# Side-chain changes in a nanobody against UPF0102 protein ES1_20400

The target is UPF0102 protein ES1_20400 from Eubacteriales.

Target sequence: MQANNERAVKGKLGEDFTADYLVKNGYDIITRNYRKPCGEIDIVASKGDILVFVEVKTRRYRSLVSGVEAVGYKKKGRIIATADCFLAEYGEEKQIRYDIAEVTVSTGDAVRVIDFRYFKDAFDTTGYETQF

Starting nanobody, numbered sequentially along the chain: ELQLVESGGGLVQAGGSLTVSCAASGRFSIILPMGWSRQAPGKERELVAGITYGGSAKYADTVKGRFTISRDNAKNTLYLQMNSLKPEDTAMYYCAAKAYYGDDPSKTYWGQGTQVTVSG

In silico complex, binder last:
């Protein structure tokens, strides 16, 4: 279907742009599209002692709030659970950060990134630690 | 809401072994960290072991090397294998969990507890 193909192209464009941004800012890309039954992480990156889990939101120019929300948010809990799975496999102790990248793409024949906003430390796991 | 029910407690001789379990049921989206705490009579509740959704475990110093925490995410079940038990391990053992349901990520759910008594 044309809509599904267009969404996949747009999503890949936003993710690629975000990965390039991270590399230019000194991050190493560890993996992309890390999937588990509980959820998915778009980009896992590191810089020094920090390990970053990045959620990429891509939207079209002039897309309003309700349309963007239908693009497929990952719930905070599913992101945290998926990151927990990654951390169990990763095995190193690092500081953890959850970031959000918002990517706006153009309409028309040649879809391009026209706006980019990157939110460091967009949410944390306060209250979800194993201290009971 | 999330409900936690412990089982497997009982009387055991010092040096012995015991496994306690915790079954999670009810209404929840996903259960994130789970853990075991214990409370002896007249004492404060203390953390015994915790485990993340992904299986990373942490232990109180008093039980390291003797206790093993594990979880089965498909069954939403938590386990604590207790080996080389000592009289000071005698306590009510409580299952704890945090889950996304609603907007309060800090809420801890507790079970009713299962008694472990170590004699000798």
């Amino acid at each position: 279907m044309q809509a599904n193909n267009e969404r996949a192209v747009k999503g890949k464009l936003g993710e690629d742009f975000t990965a390039d941004y991270l590399v230019k800012n000194g991050y190493d890309i560890i993996t992309r599209n890390y999937r588990k039954p509980c959820g998915e992480i778009d980009i896992v990156a590191s810089k020094g002692d920090i390990l970053v889990f990045v959620e990429v939101k891509t939207r079209r120019y002039r897309s309003l709030v309700s349309g963007v929300e239908a693009v497929g948010y990952k719930k905070k809990g599913r992101i945290i659970a998926t990151a927990d799975c990654f951390l169990a496999e990763y095995g190193e102790e690092k500081q953890i950060r959850y970031d959000i990248a918002e990517v706006t793409v153009s309409t028309g024949d040649a879809v391009r990134v026209i706006d980019f906003r990157y939110f460091k430390d967009a949410f944390d796991t306060t209250g979800y630690e194993t201290q009971f | 809401e999330l409900q936690l029910v412990e089982s497997g407690g009982g009387l055991v001789q010092a040096g012995g072994s015991l496994t306690v379990s915790c079954a999670a049921s009810g209404r929840f989206s996903i259960i994130l960290p789970m853990g075991w705490s214990r409370q002896a009579p007249g004492k404060e509740r203390e953390l015994v072991a915790g485990i993340t959704y992904g299986g990373s475990a942490k232990y109180a110093d008093t039980v390291k090397g003797r206790f093993t925490i594990s979880r089965d995410n498909a069954k939403n079940t938590l386990y604590l294998q207790m080996n080389s038990l000592k009289p000071e391990d005698t306590a009510m053992y409580y299952c704890a969990a945090k889950a996304y349901y609603g907007d309060d990520p800090s809420k801890t759910y507790w079970g009713q507890g299962t008694q472990v008594t170590v004699s000798g």

All structures and binding outcomes here are computed predictions, with no experimental measurements behind them.

## Step 1: G54K

The G54K variant is predicted to underperform its parent, the starting nanobody, in binding. Gly54 in CDR2 grazes the target's helical residues Asp84, Cys85 and Ala88. With lysine, no reliable pose emerges, possibly because a long side chain cannot fit so close to the helix. Glycine stays.

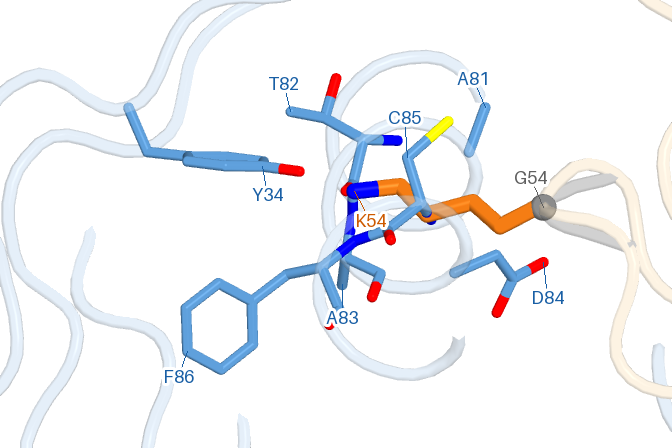
G54K laid onto the parent's pose near target Asp84 and Cys85, with the old residue gray, the new one orange and target residues blue. The close-ups each come from a single predicted structure, whose polar contacts are dashed; the text counts only contacts that most of the models share.

## Step 2: P105Y

With P105Y in place, the modelled nanobody engages the target less well than the parent does. Pro105 in CDR3 rests against target Tyr128, whereas the variant cannot be placed with confidence. The compact proline ring may support a loop shape that bulky tyrosine disturbs, and the change is dropped.

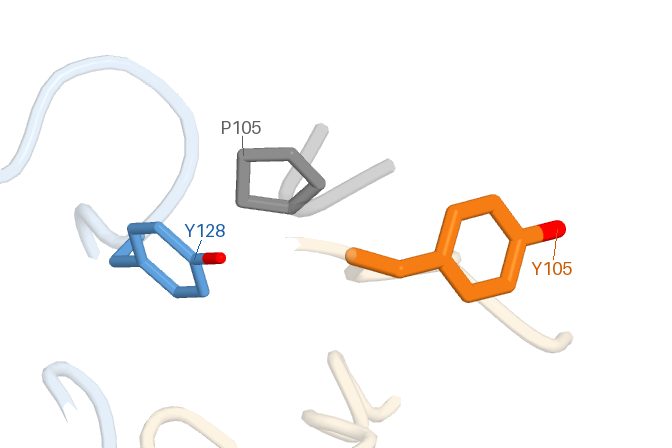
P105Y laid onto the parent's pose beside target Tyr128.

## Step 3: S56R

Should S56R be adopted, the target is expected to be held more tightly. Ser56 in CDR2 only brushes target Ala88, while arginine lies against target Leu87. Its long hydrocarbon stem probably reaches nonpolar surface that serine is too short to cover. This variant becomes the parent.

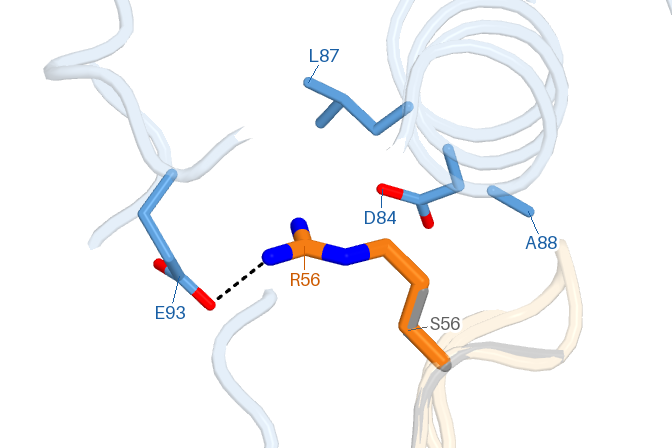
S56R with target Asp84, Leu87, Ala88 and Glu93.

## Step 4: S106P

Checked in silico, S106P looks like a binding upgrade. Ser106 in CDR3 hardly meets target Gly127, but proline sits against target Tyr73, Gly127 and Tyr128. Binder Lys98 also gains contact with target Tyr128 and hydrogen bonds to the backbone of target Glu129 and Gln131. Proline plausibly stiffens the loop while offering a nonpolar ring to the tyrosines. The change joins S56R in the parent.

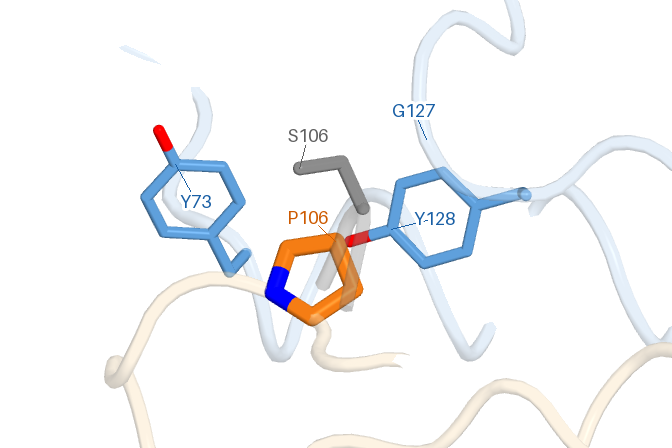
S106P with target Tyr73, Gly127 and Tyr128, the old binder laid onto the new pose.

## Step 5: G54L

G54L raises a flag for a large predicted loss of affinity. Where CDR2's Gly54 skirts target Asp84, Cys85 and Ala88, leucine leaves no dependable pose. Since charged and hydrophobic replacements both fare badly, the likely constraint is space, or a backbone shape that favors glycine. The parent is kept.

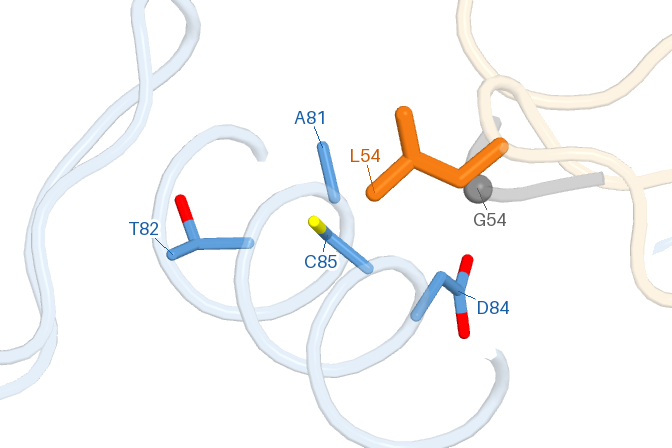
G54L with target Ala81, Thr82, Asp84 and Cys85.

## Step 6: P33N

For P33N, computed binding remains about level with the parent's. Pro33 in CDR1 contacts target Tyr128, Glu129, Thr130 and Phe132, of which asparagine keeps Thr130 and Phe132. Binder Lys98 also loses its contact with target Tyr128 and its hydrogen bonds to the target backbone. These losses do not explain the even result, though they suggest those bonds contribute little. Proline stays.

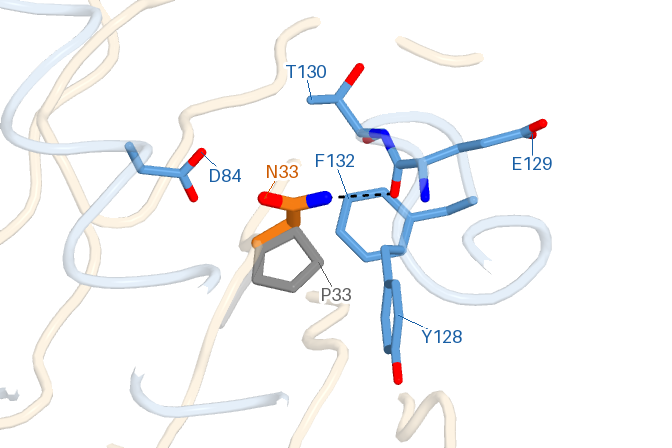
P33N with target Tyr128, Glu129, Thr130 and Phe132.

## Step 7: M34N

The M34N variant's predicted binding falls far below the parent's. This CDR1 position trades a faint contact with target Phe132 for one with Thr130. Binder Pro33 and Ala96 lose target Phe132, and binder Lys98 loses its bond to target Glu129, while binder Leu47 and Lys58 pick up target Thr130 and Phe132, respectively. Methionine here usually faces a nanobody's core, so a polar replacement may unsettle the support beneath the interface. The change is discarded.

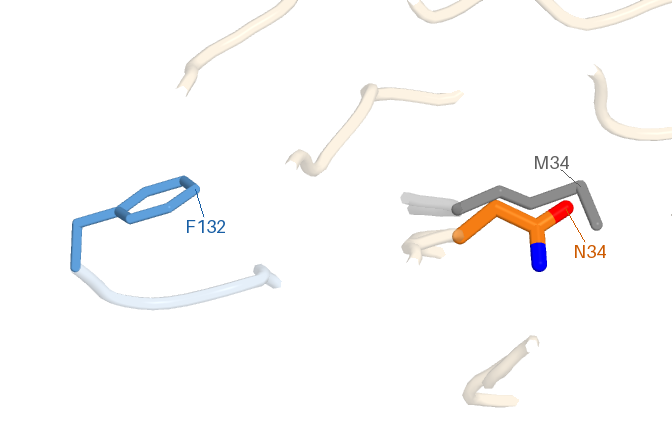
M34N beside target Phe132.

## Step 8: D104T

With D104T in place, the target is predicted to be engaged about as well as by the parent. Both residues at this CDR3 position only skim target Tyr73. Binder Asp103 gains packing against target Lys74 without evident benefit, and the parent stands.

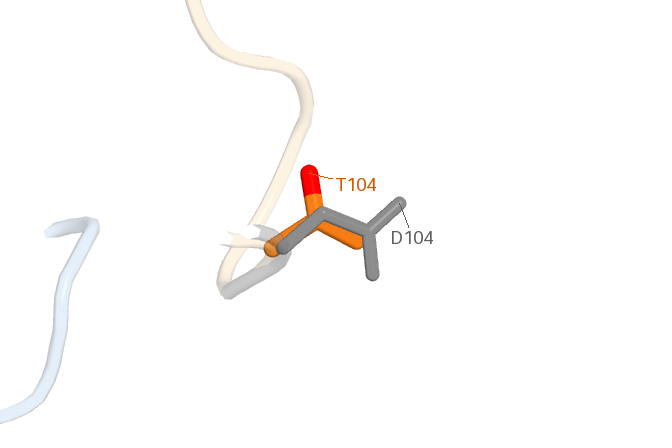
D104T, with no target residue close enough to be drawn.

## Step 9: P105L

Should P105L be adopted, a weaker hold on the target is expected. In the current parent, CDR3's Pro105 leans on target Tyr73, and leucine does too. The contacts therefore do not account for the loss, which may reflect a looser backbone. Proline is retained.

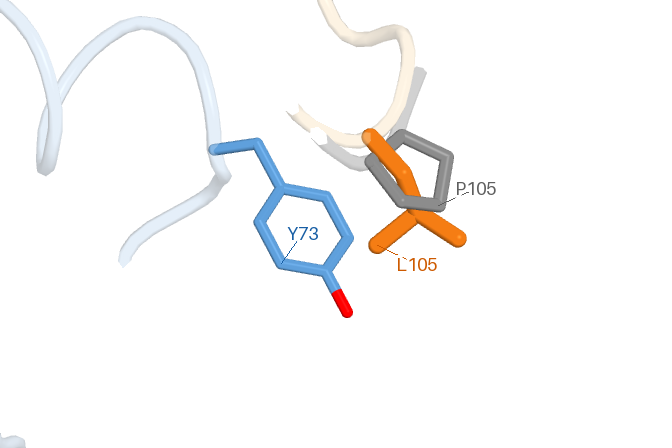
P105L beside target Tyr73.

## Step 10: D103Q

Checked computationally, D103Q looks about neutral for binding. Asp103 in CDR3 hydrogen-bonds to the backbone of target Tyr73 and Lys74, and glutamine keeps only the bond to Tyr73. A neutral polar group seems sufficient here, but the change is not carried forward.

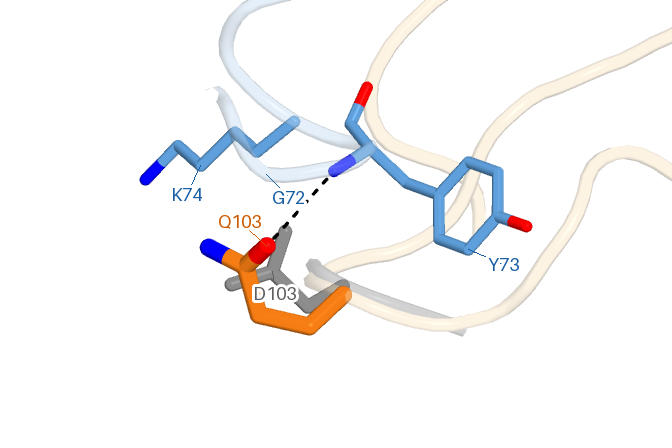
D103Q with target Gly72, Tyr73 and Lys74.

## Step 11: I51Y

I51Y is flagged for a large drop in predicted affinity. Ile51 in CDR2 makes only marginal contact with target Thr130, and the variant has no trustworthy pose. This position commonly packs into the nanobody itself, so a large aromatic ring may distort CDR2. Isoleucine stays.

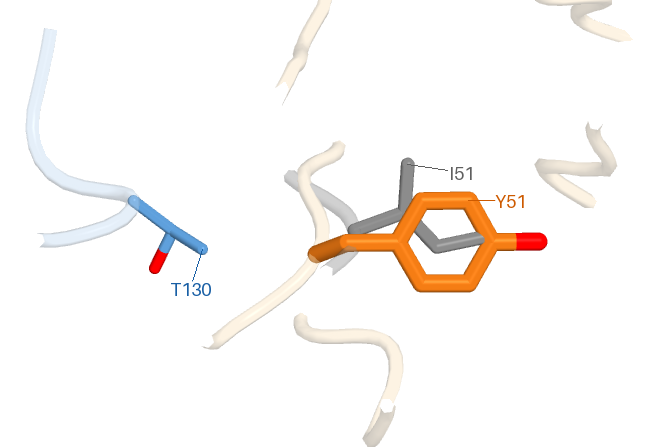
I51Y laid onto the parent's pose near target Thr130.

## Step 12: D104S

For D104S, modelled binding persists essentially unchanged from the parent's. Serine, like aspartate, scarcely reaches target Tyr73, although binder Asp103 gains contact with target Gly72. Together with D104T, this suggests that the charge at this CDR3 position matters little. The parent is kept.

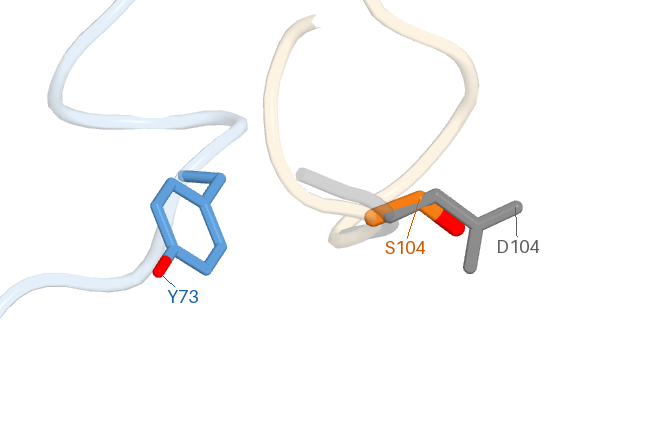
D104S beside target Tyr73.

## Step 13: P105T

The P105T variant underperforms the parent in predicted binding. Threonine preserves the contact with target Tyr73, so the cause probably lies elsewhere. Aromatic, aliphatic and small polar replacements all lose ground, which points to proline's restraint of the CDR3 backbone. The change is dropped.

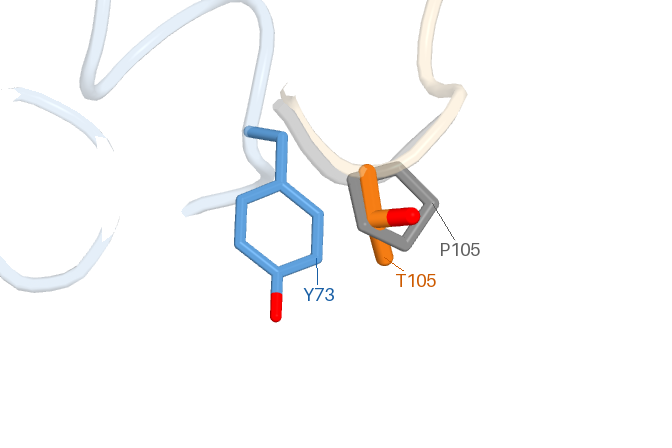
P105T beside target Tyr73.

## Step 14: P106F

With P106F in place, computed engagement of the target is poorer than the parent's. Phenylalanine keeps proline's contact with target Tyr128 but gives up Tyr73 and Gly127. Elsewhere in CDR3, Tyr100 leaves target Gly77, Pro105 leaves target Tyr73, and Asp103 loses its bond to target Lys74. The larger ring may lever the loop away from the helix, and Pro106 stays.

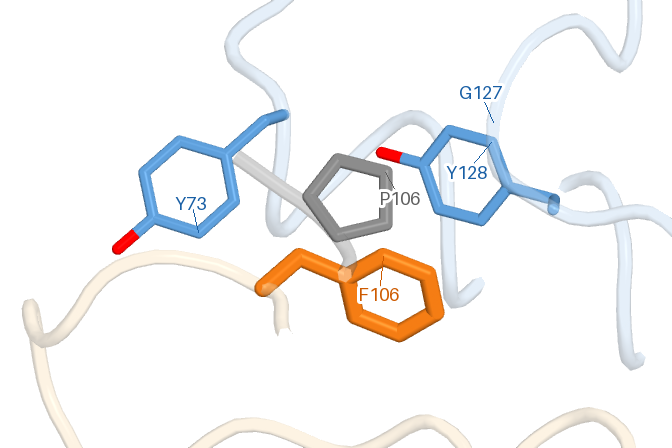
P106F with target Tyr73, Gly127 and Tyr128.

## Step 15: K98V

Should K98V be adopted, a tighter hold on the target is predicted. Lys98 in CDR3 lies against target Tyr128 and Phe132 and hydrogen-bonds to the backbone of Glu129 and Gln131. Valine keeps only Tyr128. In exchange, binder Ile30 meets target Ala81, binder Tyr100 hydrogen-bonds to the backbone of target Arg78, and binder Gly102 forms a backbone-to-backbone hydrogen bond with target Lys74.

A short nonpolar side chain may avoid the cost of burying a charge and let the loops settle onto the helix. This variant becomes the parent.

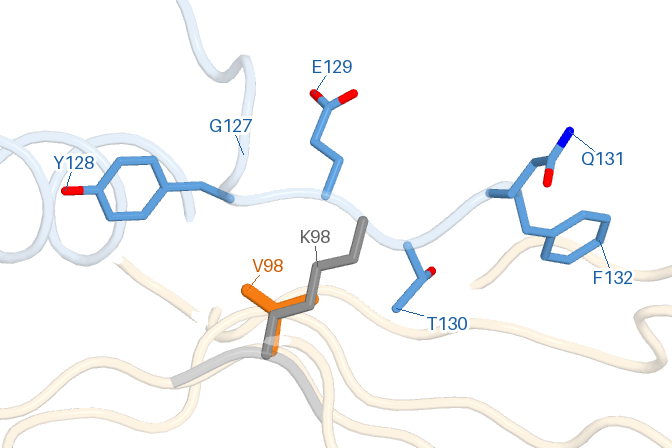
K98V with target Tyr128, Glu129, Gln131 and Phe132.

## Step 16: G102W

Checked in silico, G102W looks like a severe binding downgrade. Gly102 in CDR3 bonds through its backbone to target Lys74. The variant takes a different pose, with tryptophan against target Arg35, Lys36 and Pro37. The bulky ring probably prevents the close approach that glycine allows, so the parent is retained.

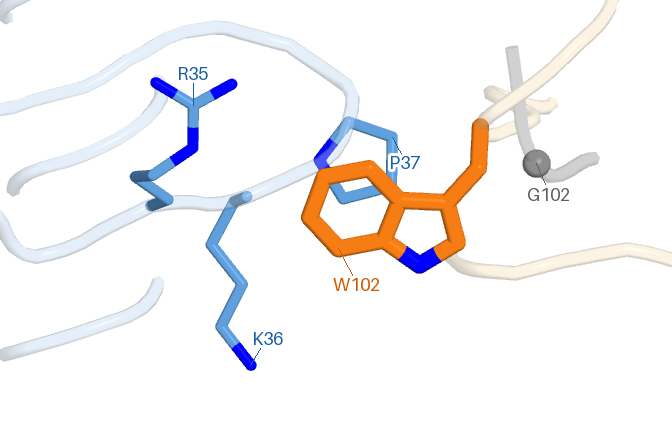
G102W with target Arg35, Lys36 and Pro37, the old binder laid onto the new pose.

## The design with S56R, K98V and S106P

The best design of the series is: ELQLVESGGGLVQAGGSLTVSCAASGRFSIILPMGWSRQAPGKERELVAGITYGGRAKYADTVKGRFTISRDNAKNTLYLQMNSLKPEDTAMYYCAAVAYYGDDPPKTYWGQGTQVTVSG

It is predicted to bind far better than the starting nanobody, and its interface is modelled with moderate confidence.

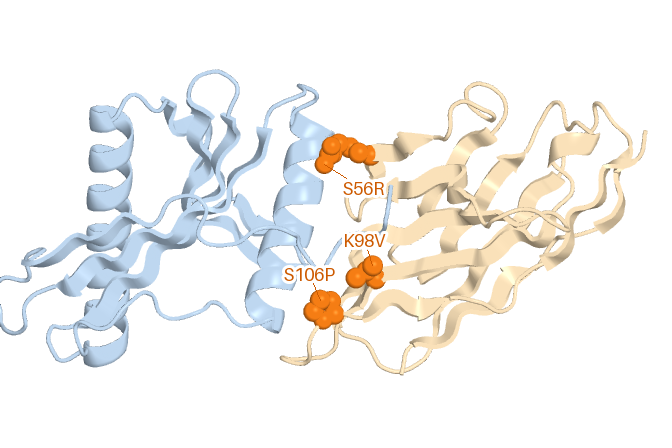
The whole final complex, with the target pale blue, the binder pale orange and the side chains of S56R, K98V and S106P as orange spheres.

## What the target wants from a binder

The predictions favor compact nonpolar side chains around target Tyr73 and Tyr128, supplied by binder Val98, Pro105 and Pro106. Binder Tyr100, Gly102 and Asp103 add hydrogen bonds to the target backbone around Tyr73, Lys74 and Arg78. Farther along that helix, binder Ile30, Leu32, Thr52 and Tyr53 cover the patch formed by target Ala81, Asp84 and Cys85, and the long binder Arg56 reaches target Leu87 and Ala88. Binder Pro33 and Leu47 meet the target loop from Tyr128 to Phe132.

On the binder, the predictions tolerate asparagine at 33, glutamine at 103 and small polar residues at 104. They disfavor large side chains in place of Gly54 or Gly102, replacement of Pro105, an aromatic ring at 51 or 106, and a short polar residue in place of Met34.